Student: The target is antibiotic biosynthesis monooxygenase from Croceimicrobium: MGCLEASKCLNFPSKSAIYCLVYRFEVKADSEARFLEAWKELTLLFREHCGGLGSRIHWDSQGHFFAYAQWPDQETRERASDLLPASAQAWRSQMTESCLKIETVLEGEMEIDLLT

The starting nanobody, numbered sequentially, is: EVQLVESGGGLVQPGGSLRLSCAASGVTFRNNLTGWFRQAPGKGREFVATHISTGTNGRTNYADSVKGRFTISRDNAGNSVYLQMNSLRAEDTAVYYCLFLPLNASYSDSSGSYWGQGTQVTVSS

This is the structural model for those sequences.
């Protein structure tokens, strides 16, 4: 006999879903090296100090960078700025100064993971 | 440790050519940015050319002032980076610096980018 108490069978524990973000970077033409340096160092600090799961950066046909980033959950991502060491501030400034625009274009929870 | 040594600078007449070399040691050459920057007297360090490598693929980028005249290249077997400079102009006079930025988290053990000490290029009649 399966579970007949629908509310109890459907009351799943709060799930800890992988939280994902996509950022878009419009990088100044003369600043790609400075941008990538800062992006790399910040990504490593997020992994080391803040629970970040890493990031992947991409180049598109319109000349912009996009980065996909993963976190264990949204709460961990939201706390990240409080946990970064003071050394991260210089890298944030370098990244911001290298860009014409930085935006979060998407965020959400991972439903199904078929990446190997 | 990463070490970069530039060579190939010198004095050349306008319209001439030079080839700069950057010998890199202590590098693993997948997943990195390599490049050239220059600094004229009294000015900041200026972007010239970069190459971003992600394994077998690579992408180059050039400052507008050097497009069509300069070519960045790399010899992965020798861990050397080159800048071929053609049709040189007086405005190209500067100290040229080689840059190496590791982009592979597994191989980064220190901050930031690595720079050579520079090689002087002088374009003068």
């Amino acid at each position: 006999m399966g579970c007949l108490e629908a509310s109890k069978c459907l009351n799943f524990p709060s799930k800890s879903a992988i939280y994902c973000l996509v950022y878009r970077f419009e990088v100044k033409a003369d600043s790609e090296a400075r941008f990538l340096e800062a992006w790399k160092e910040l990504t490593l600090l997020f992994r080391e100090h803040c629970g970040g799961l890493g990031s992947r950066i991409h180049w598109d046909s319109q000349g912009h960078f996009f980065a996909y980033a993963q976190w264990p959950d949204q709460e961990t991502r939201e706390r990240a700025s409080d946990l970064l060491p003071a050394s991260a501030q210089a890298w944030r400034s370098q990244m911001t100064e290298s860009c014409l625009k930085i935006e979060t274009v998407l965020e959400g929870e991972m439903e199904i993971d078929l990446l190997t | 440790e990463v070490q970069l040594v530039e060579s190939g600078g010198g004095l050349v007449q306008p319209g001439g050519s030079l080839r700069l070399s950057c010998a890199a040691s202590g590098v693993t050459f997948r997943n990195n940015l390599t490049g050239w920057f220059r600094q004229a007297p009294g000015k900041g360090r200026e972007f010239v050319a970069t190459h971003i490598s992600t394994g077998t693929n690579g992408r180059t980028n050039y400052a507008d002032s050097v497009k069509g005249r300069f070519t960045i290249s790399r010899d992965n077997a020798g861990n050397s980076v080159y800048l071929q400079m053609n049709s040189l102009r007086a405005e190209d006079t500067a100290v040229y610096y080689c840059l190496f930025l590791p982009l592979n988290a597994s191989y980064s053990d220190s901050s930031g980018s690595y720079w050579g000490q520079g090689t002087q290029v002088t374009v003068s009649s």

Tutor: All structures and binding effects here are computed estimates that only experiments could confirm.

Student: What does L103I do in the binder's CDR3?

Tutor: It underperforms badly in silico. L103 rests against the target's L36, whereas the variant has no reliable predicted placement. Isoleucine is just as hydrophobic but branches nearer the backbone, so shape probably matters here.

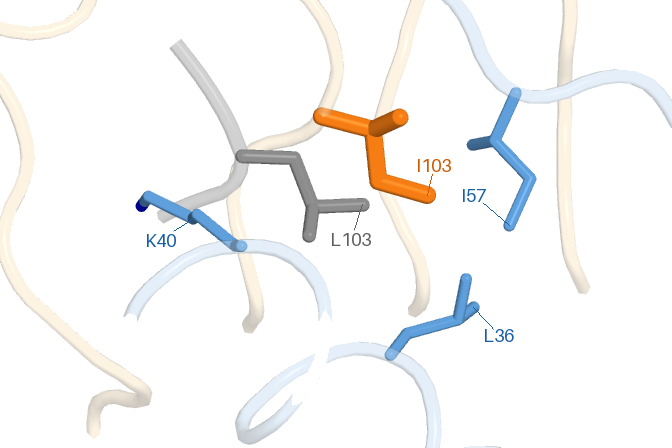
L103I is shown with target L36, K40 and I57, the old side chain in gray, the new in orange and the target's residues in blue. Dashes in these pictures mark polar contacts in a single prediction; some don't hold up in repeat predictions, and the text doesn't count them.

Student: What about L99Y with S111G, both in CDR3?

Tutor: The pair ranks better and gives us a new working design. L99 only grazes target A33, while the larger tyrosine settles against it, perhaps filling spare room. Position 111 stays loosely near target E41 and W91, and now E37. Neither replacement can take sole credit.

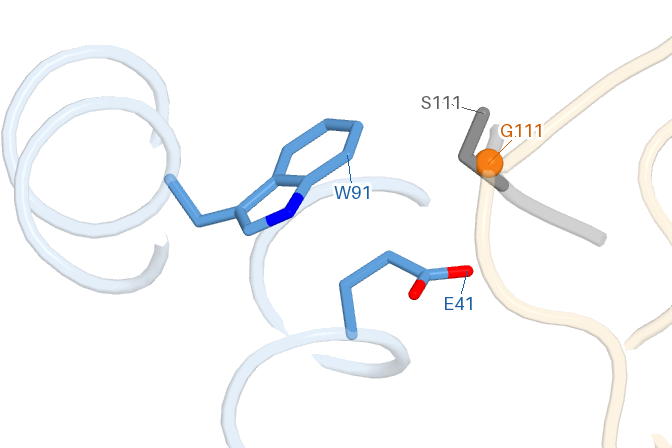
S111G is shown with target E41 and W91.

Student: And S113N, also in CDR3?

Tutor: It is predicted to weaken binding greatly, so serine stays. S113 hydrogen-bonds to target E37 through both backbone and side chain. Asparagine keeps a side-chain bond but loses the backbone one, suggesting that its extra length disturbs a close fit.

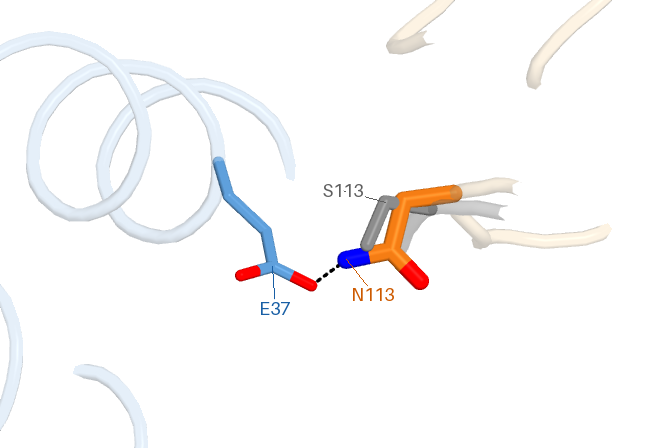
S113N is shown with target E37.

Student: Suppose the step combines L101G, L103E and S113R.

Tutor: The predicted effect is strongly negative, and no dependable complex emerges. Glycine removes the CDR3 side chain lying against target L36 and E37, glutamate puts charge near L36 and K40, and arginine replaces the small serine bonded to E37. Any of these could be responsible.

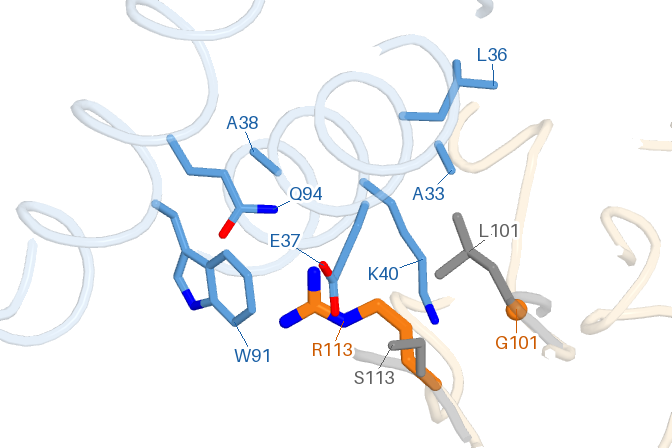
S113R and L101G, with the variant laid onto the earlier design's pose, are shown near target L36, E37 and K40.

Student: How does N104G fare in CDR3?

Tutor: It is expected to enhance affinity and joins the working design. N104 has no lasting contact, and glycine merely brushes target K40, but nearby binder residues engage. A105 and D109 gain backbone hydrogen bonds to target R47 and K40, respectively, and Y107 meets target E48. Glycine's flexibility plausibly lets the loop settle along the helix.

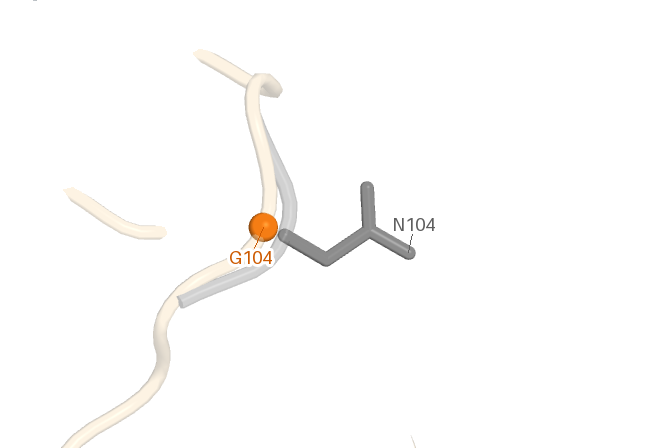
N104G is shown, with no target residue close enough to draw.

Student: What happens with L103V and S113P?

Tutor: They rank far worse, with no trustworthy placement. Valine shortens the side chain now resting on target K40, and proline lacks both the hydroxyl and the backbone NH that serine can offer target E37. Either loss might be costly.

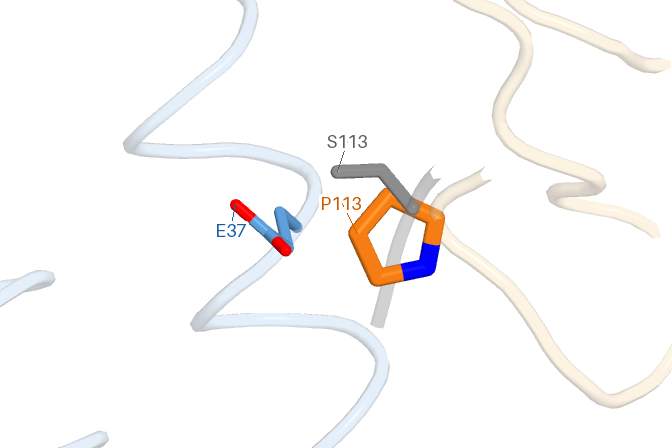
S113P is shown with target E37.

Student: Take L103I, G104Y and G112R together, all in CDR3.

Tutor: This step is expected to reduce affinity sharply. I103 and Y104 only skim target K40, and R112 loses glycine's backbone hydrogen bond to target E41. Binder N61 gains a bond to target A29, but I52, A105 and Y107 let go of target L36, R47 and E48. Since L103I does badly alone, the glycine replacements are hard to judge.

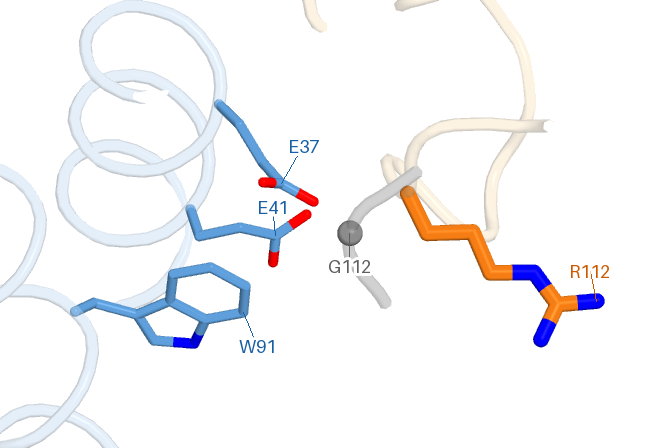
G112R is shown with target E37, E41 and W91.

Student: What about Y99K alone?

Tutor: It underperforms by a wide margin in silico. Lysine hardly reaches target A33 or E37, and binder L103 slips off target K40. A flexible, charged chain seems a poor substitute for a ring against alanine's methyl group.

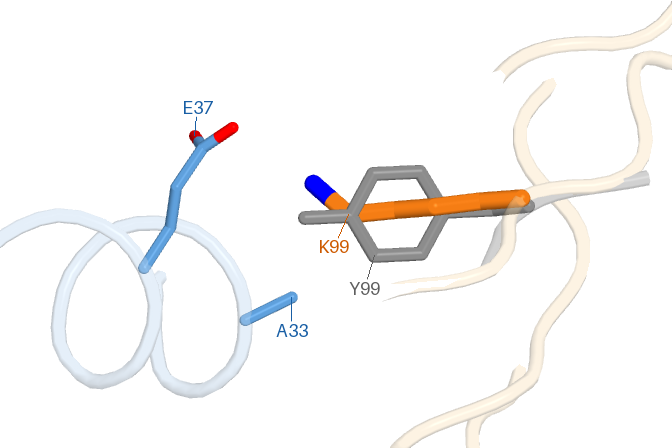
Y99K is shown with target A33 and E37.

Student: And G58S, in CDR2?

Tutor: The predicted effect is neutral, so the working design stands. Neither residue holds a contact with the target, which may explain the tolerance.

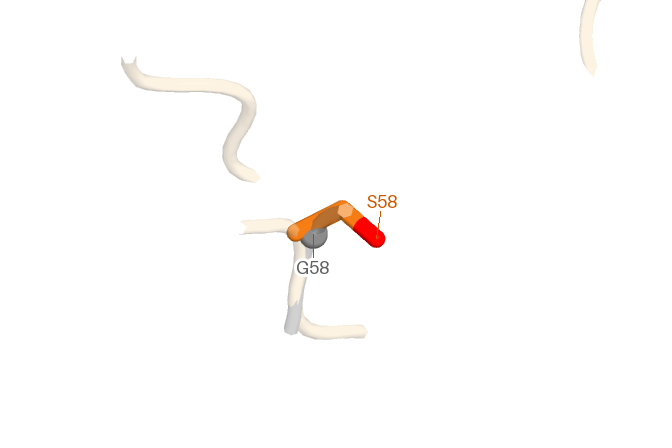
G58S is shown, with no target residue near enough to draw.

Student: How do L101G, Y107T and G111H turn out?

Tutor: They are predicted to weaken binding severely, leaving the complex uncertain. In the working design, L101 covers target L36 and E37, Y107 lies against target R47 and E48 while bonding to E48's backbone, and G111 makes a backbone hydrogen bond to target E41. All are put at risk together, so the cause is unresolved.

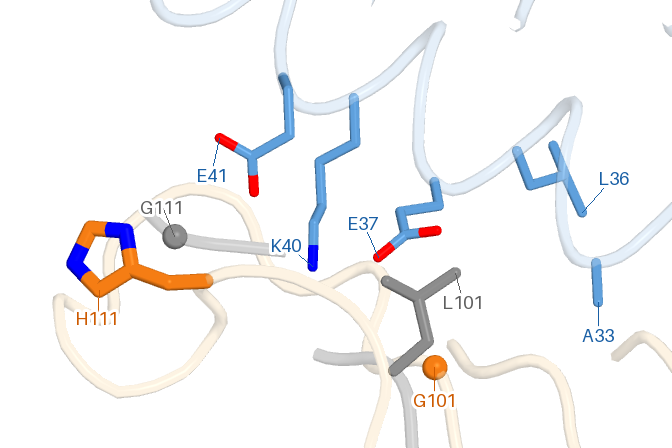
L101G and G111H are shown with target A33, L36, E37, K40 and E41.

Student: What of Y99R, Y107N and G111S?

Tutor: The combination ranks much worse. R99 trades contact with target A33 for a salt bridge to E37, N107 disengages, and S111 loses the backbone bond to target E41. Binder L101 shifts from target L36 to A33 as L103 meets L36, and A105 and G112 lose their backbone bonds. The salt bridge apparently cannot offset all this.

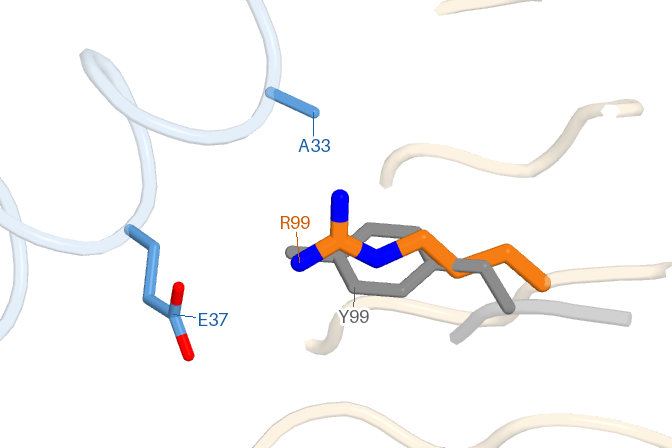
Y99R is shown with target A33 and E37.

Student: Suppose we use L103Y and Y107W.

Tutor: The predicted effect is heavily negative. Position 103 leaves target K40, and 107 leaves R47 and E48. Binder I52 and A105 also lose contacts, although N61 bonds to target A29. The larger rings may not fit this loop arrangement.

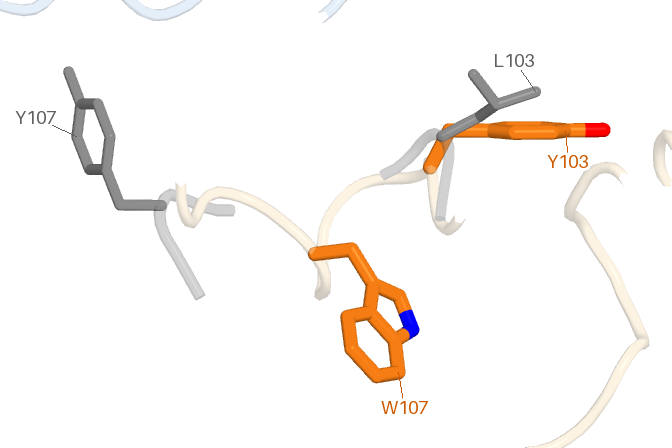
Y107W and L103Y are shown with the old binder laid onto the new pose and no target residue close enough to draw.

Student: And L103I with G112A?

Tutor: These are expected to reduce affinity substantially. I103 loosens against target K40, and A112 loses the backbone bond to target E41. Again, L103I could account for the result by itself.

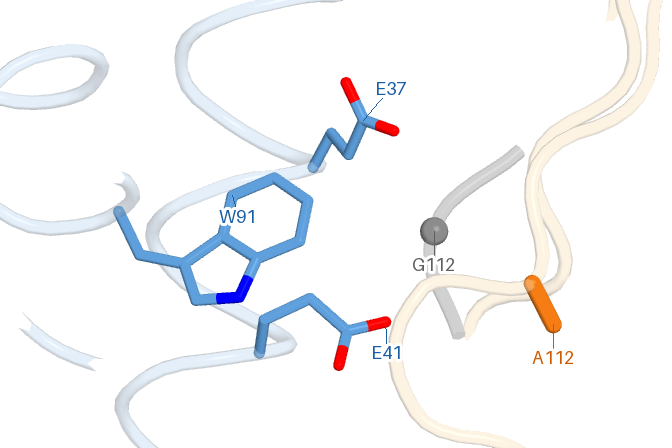
G112A is shown with target E37, E41 and W91.

Student: What about T54Y and G58S in CDR2, plus Y107R?

Tutor: This variant outperforms the working design in silico, and all three replacements carry forward. R107 exchanges tyrosine's contacts for salt bridges to target E41 and E48, and lies along L44. Binder G104 and S106 gain backbone bonds to target K40, while L103 and D109 release it and I52 leaves target L36. Positions 54 and 58 stay off the target, so arginine's match to the acidic patch is the likeliest cause, though it is not isolated.

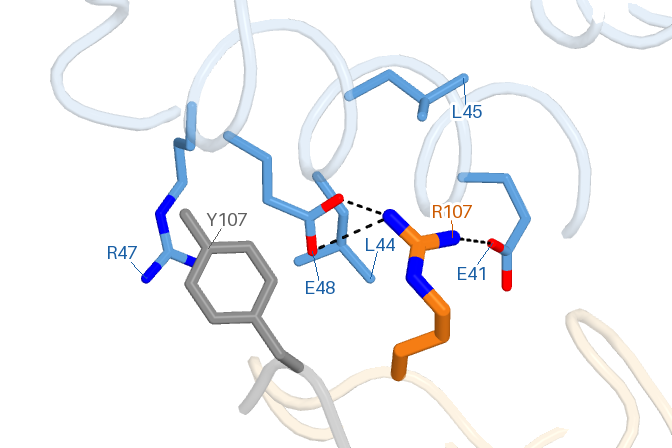
Y107R is shown with target E41, L44, L45, R47 and E48.

Student: How about S108I and G112S in CDR3?

Tutor: Predicted binding is essentially unchanged, so neither is kept. I108 loses serine's faint contact with target E41. S112 sits more snugly than glycine against target E37, E41 and W91 and hydrogen-bonds to E37, but binder S113 loses its backbone bond there and framework F37 leaves target A33. The gains and losses may cancel.

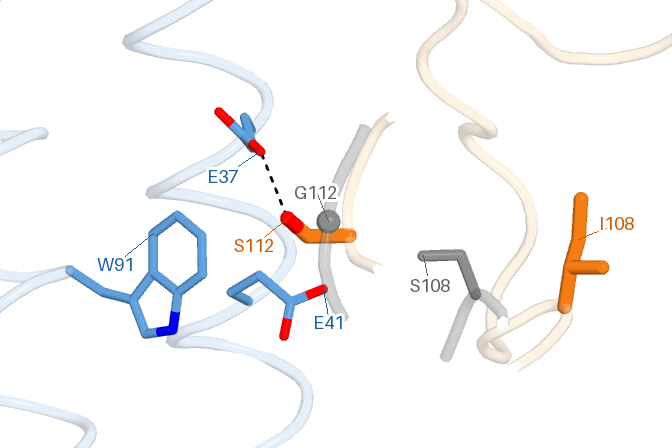
G112S and S108I are shown with target E37, E41 and W91.

Student: Which design comes out best overall?

Tutor: The one carrying T54Y, G58S, L99Y, N104G, Y107R and S111G ranks far better than the start, with a confidently predicted interface. Its sequence is: EVQLVESGGGLVQPGGSLRLSCAASGVTFRNNLTGWFRQAPGKGREFVATHISYGTNSRTNYADSVKGRFTISRDNAGNSVYLQMNSLRAEDTAVYYCYFLPLGASRSDSGGSYWGQGTQVTVSS

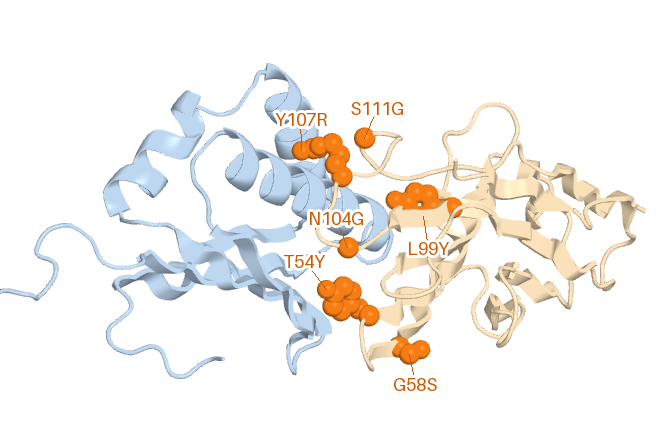
The final complex shows the target in pale blue, the binder in pale orange and side chains that differ from the start as orange spheres.

Student: So what does this target want from a binder?

Tutor: The predictions favor a CDR3 that follows the target's helix. Hydrophobic side chains at binder L33, F37 and Y99 gather around target A33, and L101 covers L36 and E37. Small S113 hydrogen-bonds to target E37, and long, positive R107 bridges target E41 and E48. A flexible G104 appears to help binder residues 102 and 104 to 106 form backbone bonds with target K40 and R47. Outside CDR3, binder R59 pairs with target E32 and leans on W59, while F47 meets target D30.

They also favor keeping L103, although its direct contacts fade in the final design. Avoid isoleucine there, lysine at 99 and asparagine at 113, each costly alone. Glycine at 101 is suspect too, though it appears only alongside other replacements.